# Designing a nanobody against an Amoebophrya ubiquitin-like protein

The starting design was a 124-residue nanobody that modeling could not place reliably on its target, a ubiquitin-like domain-containing protein from an unclassified Amoebophrya. All structures and binding effects described here were computed, and none has been checked by experiment.

Target sequence, possibly one domain of the protein: MPPKEAKVHPAAVPPLVVFVINAKTGATVWAEISTKVLVARLKRVVELQTGIPPKDMMLVNKGEALIDDKLIGDSRIDPFSTIMMLDGRDIPENPGGDEEAAAEEKK

Starting nanobody: QVKLEESGGGLVQAGGSLRLSCAASERISSNSRMAWFRQAPGAEREFVAVISWGDGSTYYADSVKGRFTISRDNAKVTVYLQMNNLKREDTAVYFCAVFERVDDSGISLYLSYWGQGTQVTVSS

Backbone model:
Amino acid sequence: MPPKEAKVHPAAVPPLVVFVINAKTGATVWAEISTKVLVARLKRVVELQTGIPPKDMMLVNKGEALIDDKLIGDSRIDPFSTIMMLDGRDIPENPGGDEEAAAEEKK
Amino acid sequence: QVKLEESGGGLVQAGGSLRLSCAASERISSNSRMAWFRQAPGAEREFVAVISWGDGSTYYADSVKGRFTISRDNAKVTVYLQMNNLKREDTAVYFCAVFERVDDSGISLYLSYWGQGTQVTVSS
Repeated sequence: MPPKEAKVHPAAVPPLVVFVINAKTGATVWAEISTKVLVARLKRVVELQTGIPPKDMMLVNKGEALIDDKLIGDSRIDPFSTIMMLDGRDIPENPGGDEEAAAEEKK
Repeated sequence: QVKLEESGGGLVQAGGSLRLSCAASERISSNSRMAWFRQAPGAEREFVAVISWGDGSTYYADSVKGRFTISRDNAKVTVYLQMNNLKREDTAVYFCAVFERVDDSGISLYLSYWGQGTQVTVSS
């Protein structure tokens, strides 16, 4: 019987630990994230804690912006590295409903 | 909001030892992590060591393994960094941080609170 208590979990992918730092304020978030989730998902979770909407959030790793539709595992992120978070200052006007924007239209 | 009070920095000769302490102003949860980072002049802040508050498990940067030991005193809400066999490259401002877990779906996210830092200088 081999020795026990190697932390071997073949069904689980070890999480990637990253630090997300707000470039303006220096506030830092520790994220333990599966390599099997999208960057877009990371942005939404960071929004819950920072209040920066994902549409205004750019995550930069080693000078390159992370792409929403890529997996974390495909984004070339080293463990325990710093990802810079930038606030783009754009605020969406109207995310609700697919009604035409009445204020924008004329007759 | 938790406040962190660091102490124990100073000047030490190469090969010497130093112990840093960091006390938190209030209780932290068993899901939290306390960590040490350091930053040398002109360098990025880098991870040094972390301890999980609940089970005491630890993780170390490769550059300090075997020389540094992180430990905790739960009752005093205090983390320590015992630094042995110090080298000149260990010279930096050392920062204590607490990372408190927040509930979310699918990603474990921790918010950080930082001390002001304490200078460690290793001389010949």

Residues are numbered sequentially along each chain, not by an antibody scheme, and CDR1 to CDR3 are the nanobody's variable loops. Every substitution was made in the nanobody, and each variant was compared with its parent sequence, the best design up to that point.

1. Changing Val102 to Ala in CDR3 left predicted affinity about the same. Neither version had a dependable position on the target, so there were no contacts to interpret. Val102 was kept.

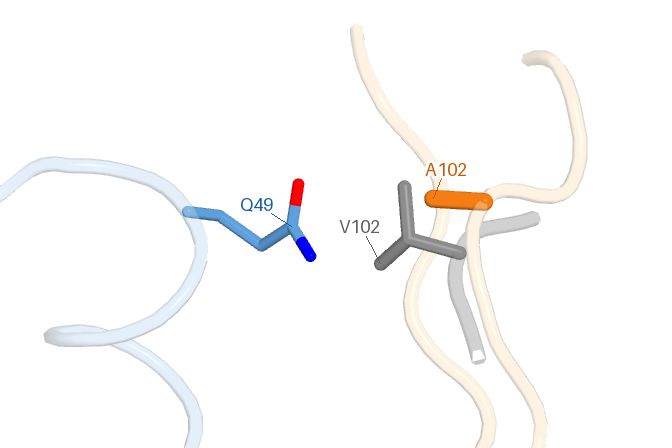
Val102 to Ala beside target Gln49, with the old side chain in gray, the new one in orange and the target in blue. In every panel, a dashed line is a polar contact in that particular model; the text follows the consensus of the predictions, so the two can differ.

2. With Ile107 to Val in CDR3, the nanobody was predicted to bind more tightly. It now took up a defined position, with Val107 against Val45 in a target helix. Valine keeps isoleucine's branched, nonpolar character with one carbon fewer, which may have let the loop settle against the helix. This variant became the parent sequence.

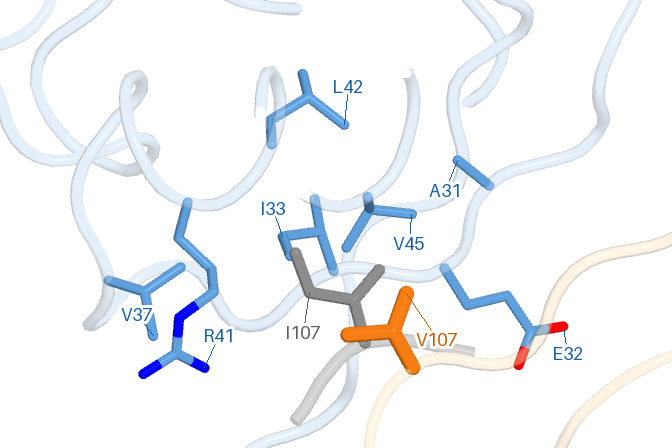
Ile107 to Val among target residues including Ile33, Arg41 and Val45.

3. Val102 to Ile, Ser108 to Thr and Ser112 to Gly, all in CDR3, together raised predicted affinity. Ile102 reached target Gln49, where valine had made no lasting contact. Thr108 still lay against target Glu32 and added a hydrogen bond between their backbones, while Gly112 bonded through its own backbone to that of target Thr28, replacing the serine's bond. This pattern suggests that CDR3 was pairing with a target strand, as in a β-sheet. Elsewhere, nanobody Phe99 and Trp114 engaged target Thr28 and nanobody Arg45 bonded to target Thr82, although nanobody Glu44 and Val50 lost contact with target Met84 and Phe80, respectively. All three substitutions were carried forward, their separate contributions unresolved by this variant.

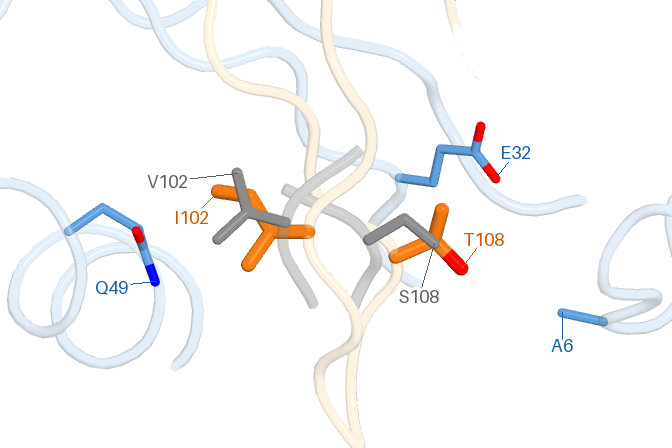
Ser108 to Thr and Val102 to Ile, with target Ala6, Glu32 and Gln49.

4. Returning Ile102 to Val lowered predicted affinity. The shorter side chain only grazed target Gln49, against which isoleucine had rested. This isolated a contribution from Ile102, probably through its longer reach toward the helix, and isoleucine stayed.

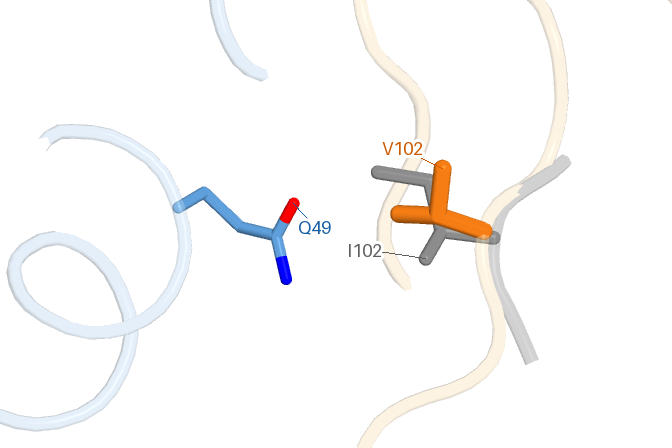
Ile102 to Val next to target Gln49.

5. A variant combining Tyr59 to Thr in CDR2 with Ile102 to Leu and Asp103 to Glu in CDR3 was predicted to bind much more weakly. Thr59 still met target Phe80, Leu102 still met target Gln49, and neither acid at 103 held a steady contact. The contacts therefore did not explain the drop, though a lost aromatic ring or altered branching could have mattered. The parent sequence was retained.

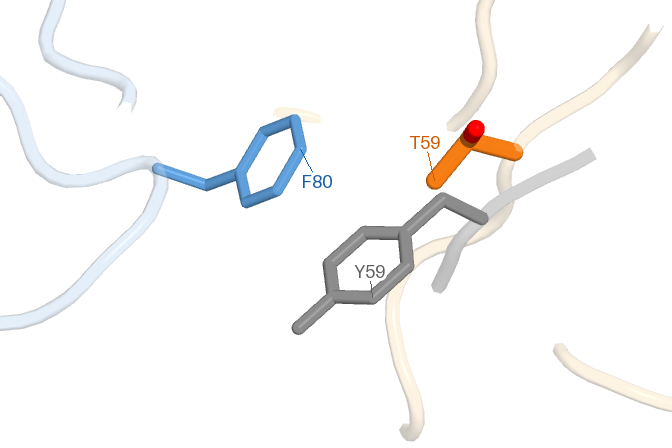
Tyr59 to Thr beside target Phe80.

6. Predicted affinity was far lower after Phe99 to Trp in CDR3. Phenylalanine had nestled among Phe19, Thr28 and Trp30 on the target's strands, whereas the variant could not be positioned reliably. Tryptophan's double ring was plausibly too large for that space, and Phe99 remained.

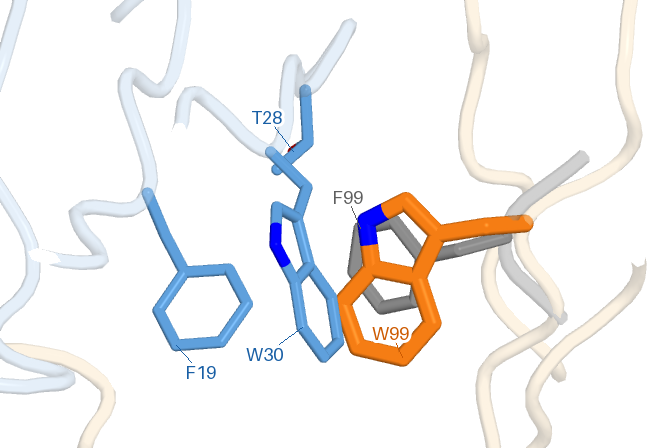
Phe99 to Trp, with the variant laid onto the parent's pose beside target Phe19, Thr28 and Trp30.

7. Ile102 to Tyr and Leu111 to Tyr, both in CDR3, gave much weaker predicted binding. In the parent, Ile102 had leaned on target Gln49, and Leu111 had brushed target Thr28, Val29 and Gln49. With both tyrosines, the placement became uncertain. Either bulky ring might have crowded the interface, and the pair was discarded.

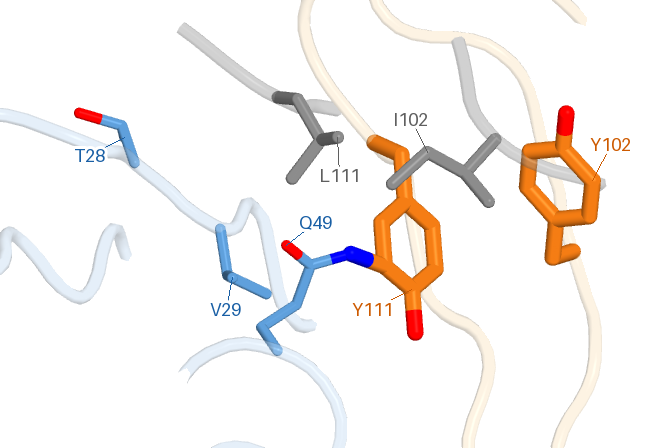
Leu111 to Tyr and Ile102 to Tyr, with target Thr28, Val29 and Gln49.

8. Pairing Tyr59 to Leu in CDR2 with Gly106 to Leu in CDR3 lowered predicted affinity sharply. Leu59 preserved the contact with target Phe80. Gly106 had only skimmed target Arg41, and leucine added similarly faint contacts with target Glu32, Ile33 and Ser34. Nanobody Leu109 picked up target Val29, but Phe99 came away from target Phe19 and Thr108 no longer rested against target Glu32. Bulk at 106 may have displaced the loop, although the loss of Tyr59 could also have been responsible. Neither substitution was kept.

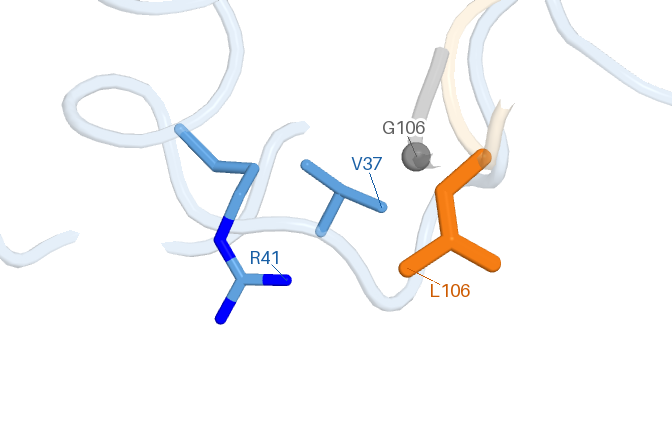
Gly106 to Leu near target Val37 and Arg41, with the parent laid onto the variant's pose.

9. The variant carrying Asp104 to Gly and Leu111 to Tyr in CDR3 was predicted to bind more tightly. Position 104 traded a light touch on target Leu48 for one on Val45, and Tyr111 lay loosely along target Ala27, Thr28 and Val29. The backbone of nanobody Ser105 gained a hydrogen bond to target Arg41, perhaps because glycine let the loop turn differently. Neither substitution could be credited alone, but tyrosine was evidently tolerable at 111, making Tyr102 the likelier problem in variant 7. Both entered the parent sequence.

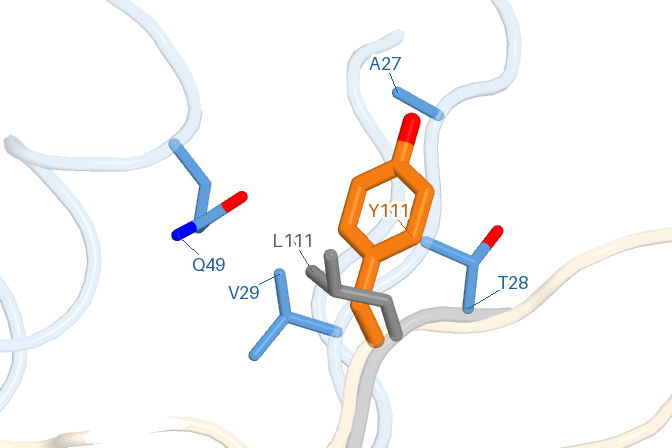
Leu111 to Tyr alongside target Ala27, Thr28, Val29 and Gln49.

10. Asn31 to Thr in CDR1, together with Gly106 to Asp in CDR3, left predicted affinity much lower. Position 31 had no lasting contact in either form. Asp106 made a salt bridge with target Arg41, but the Ser105 bond to that arginine disappeared, and nanobody Tyr110 replaced Thr108 against target Glu32. The parent sequence stood.

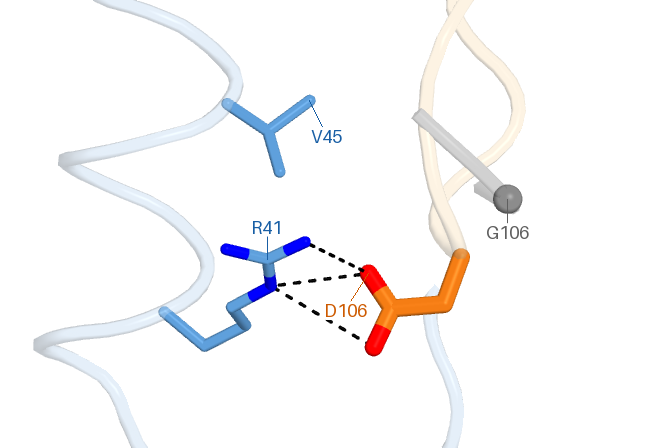
Gly106 to Asp with target Arg41 and Val45.

11. On its own, Gly106 to Asp also gave far weaker predicted binding and was dropped. The same salt bridge formed and the same contacts were lost, so this substitution was enough to account for the previous result. An exposed salt bridge often gains little, because both charges must give up interactions with water. Here it probably also cost a loop shape that depended on glycine's small size and flexibility, a reading consistent with Leu106 as well.

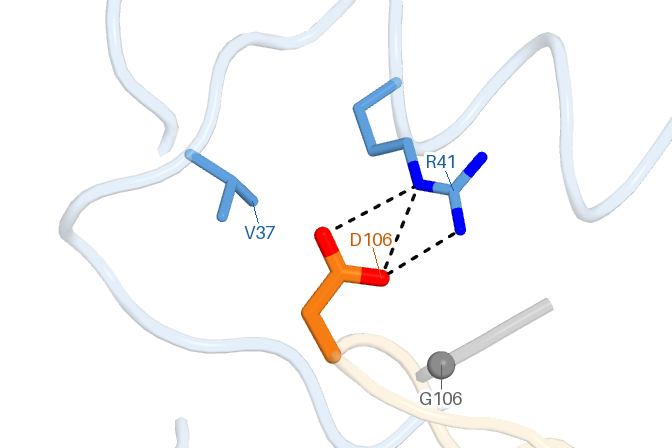
Gly106 to Asp near target Val37 and Arg41, with the parent laid onto the variant's pose.

12. With Val50 to Ile in CDR2, plus Thr108 to Asn and Tyr110 to Asn in CDR3, the nanobody was predicted to bind much more weakly. Val50 and Tyr110 had both pressed against target Trp30, and the backbones of Thr108 and Tyr110 had paired with target Glu32 and Trp30. The variant had no trustworthy placement. Asparagine favors strands less than threonine or tyrosine does and offers no aromatic surface, which may have undone the pairing, though crowding by Ile50 was also possible. None was adopted.

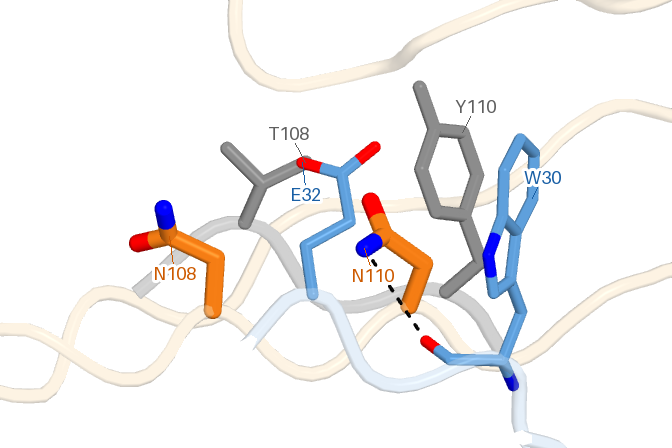
Tyr110 to Asn and Thr108 to Asn, with target Trp30 and Glu32.

13. Predicted affinity fell steeply with Glu100 to Pro and Gly106 to Asp in CDR3. Position 100 held no steady contact before or after. Asp106 bridged to target Arg41, lay against Val37 and formed a backbone hydrogen bond with Ser34, while nanobody Tyr110 met target Glu32. However, Phe99 lost target Phe19, Ser105 lost its bond to target Arg41, and Thr108 stopped resting on target Glu32. Richer contacts at one residue apparently did not repay disruption along the loop, to which proline may have added. The variant was set aside.

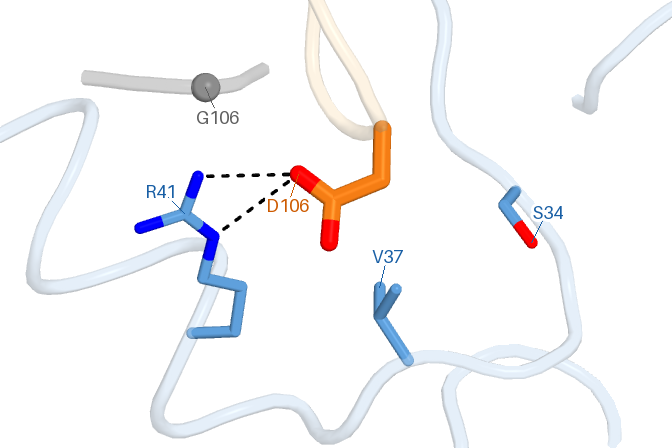
Gly106 to Asp with target Ser34, Val37 and Arg41, the parent laid onto the variant's pose.

14. Asn31 to Thr alone, in CDR1, gave higher predicted affinity. Neither residue touched the target consistently, so the contacts offered no explanation. Thr31 joined the parent sequence. Its benefit had been hidden beside Asp106 in variant 10, showing how a poor combination can contain a useful substitution.

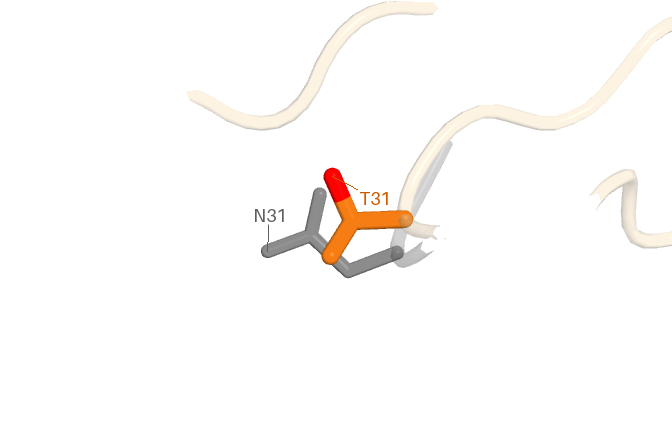
Asn31 to Thr, with no target residue close enough to be drawn.

15. After Leu109 to Ile in CDR3, the nanobody was predicted to bind more weakly. Leucine had spanned Ala31 on the target's strand and Val45 on its helix. Isoleucine kept Ala31 but met Gln49 instead of Val45. Branching closer to the backbone seems to have suited this nonpolar space less well, and Leu109 was retained.

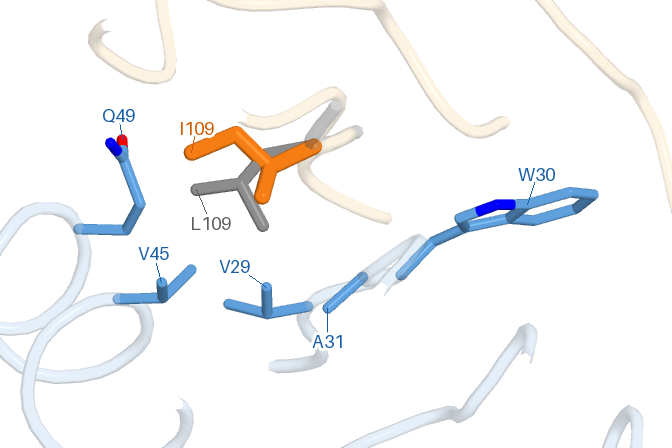
Leu109 to Ile among target Val29, Trp30, Ala31, Val45 and Gln49.

16. Asp55 to Gly in CDR2 greatly lowered predicted affinity. Neither residue had a persistent target contact, and nanobody Trp114 even gained a hydrogen bond to the backbone of target Gly26, so the contacts left the result unexplained. Aspartate may have helped hold CDR2 in shape, and it stayed.

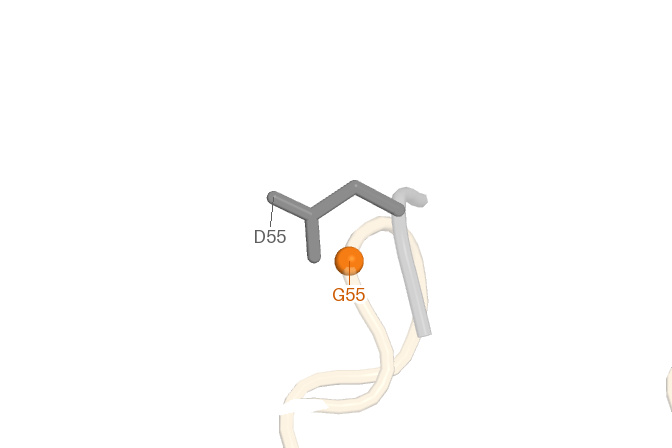
Asp55 to Gly, with no target residue near enough to appear.

17. Combining Glu100 to Pro and Asp103 to Gly in CDR3 produced much weaker predicted binding. Neither position steadily engaged the target in either design, yet Phe99 parted from target Phe19, Trp114 lost its bond to target Thr28, and Tyr110 took Thr108's place against target Glu32. Proline restricts a backbone and glycine loosens it, so either could have reshaped the loop. Both were rejected.

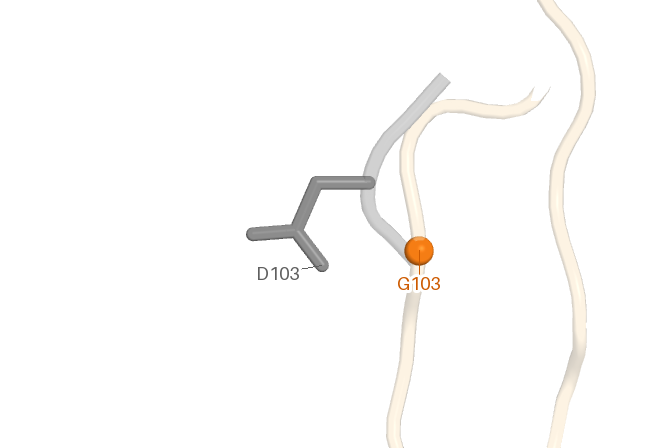
Asp103 to Gly, with no target residue within drawing distance.

18. With only Asp103 to Gly, predicted affinity was again far lower. Position 103 still lacked a stable contact, but nearby Ser105 lost its backbone bond to target Arg41. Aspartate may have supported the loop's conformation, a role that the longer glutamate in variant 5 might also have filled poorly. The parent sequence was unchanged.

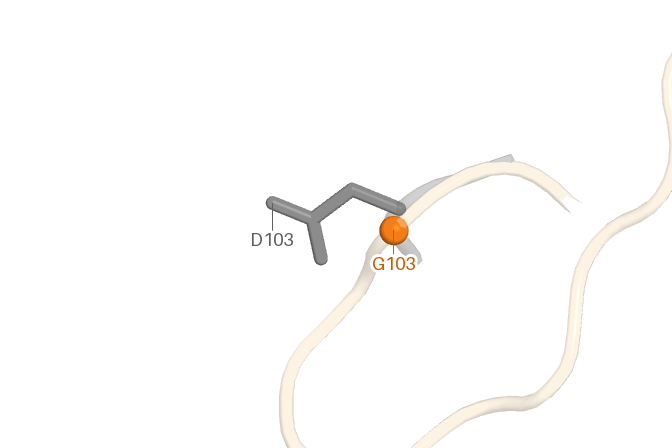
Asp103 to Gly in close-up, with no target residue near enough to show.

The best design overall was variant 14, which had a confidently modeled interface and was predicted to bind far more tightly than the start. It carried Asn31 to Thr, Val102 to Ile, Asp104 to Gly, Ile107 to Val, Ser108 to Thr, Leu111 to Tyr and Ser112 to Gly.

Final nanobody: QVKLEESGGGLVQAGGSLRLSCAASERISSTSRMAWFRQAPGAEREFVAVISWGDGSTYYADSVKGRFTISRDNAKVTVYLQMNNLKREDTAVYFCAVFERIDGSGVTLYYGYWGQGTQVTVSS

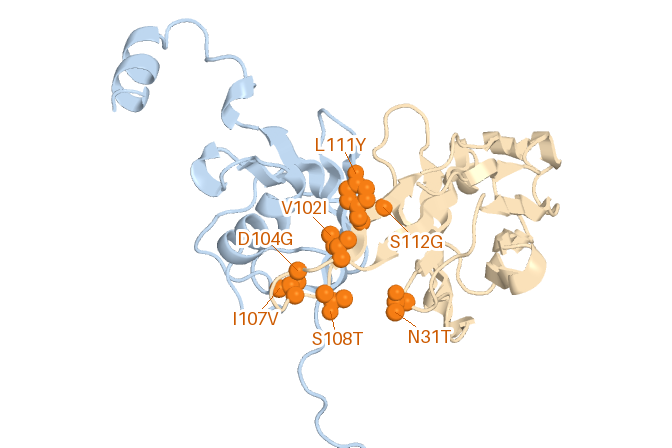
The whole final complex, with the target in pale blue, the nanobody in pale orange and side chains that differ from the start as orange spheres.

Against this target, the predictions favored a CDR3 that ran alongside a target strand, with nanobody Thr108, Tyr110 and Gly112 bonded backbone to backbone to target Glu32, Trp30 and Thr28. Facing the helix, they favored nonpolar side chains of particular size and branching: Ile102 against target Gln49, Val107 against Ile33 and Val45, and Leu109 between Ala31 and Val45.

The target's aromatic residues were met largely by nanobody aromatics. Target Phe19 was covered by Phe37, Phe47 and Phe99, target Phe80 by Phe47 and Tyr59, and target Trp30 by Phe99 and Tyr110 along with Val50 and Arg33. Nanobody Arg33 also formed a salt bridge with target Glu32, while framework Glu44, Arg45 and Trp114 contacted target Met84, Thr82 and Thr28, respectively. Of these nanobody residues, only Phe99 was varied alone.

The predictions also favored keeping glycine at 106, aspartate at 55 and 103, and threonine at 31, despite their having little or no target contact, along with the pairing of Gly104 and Tyr111. They argued against a larger ring at 99, a shorter or probably a much bulkier side chain at 102, isoleucine at 107 or 109, and a salbridge to target Arg41 from position 106 at the expense of the surrounding loop's contacts.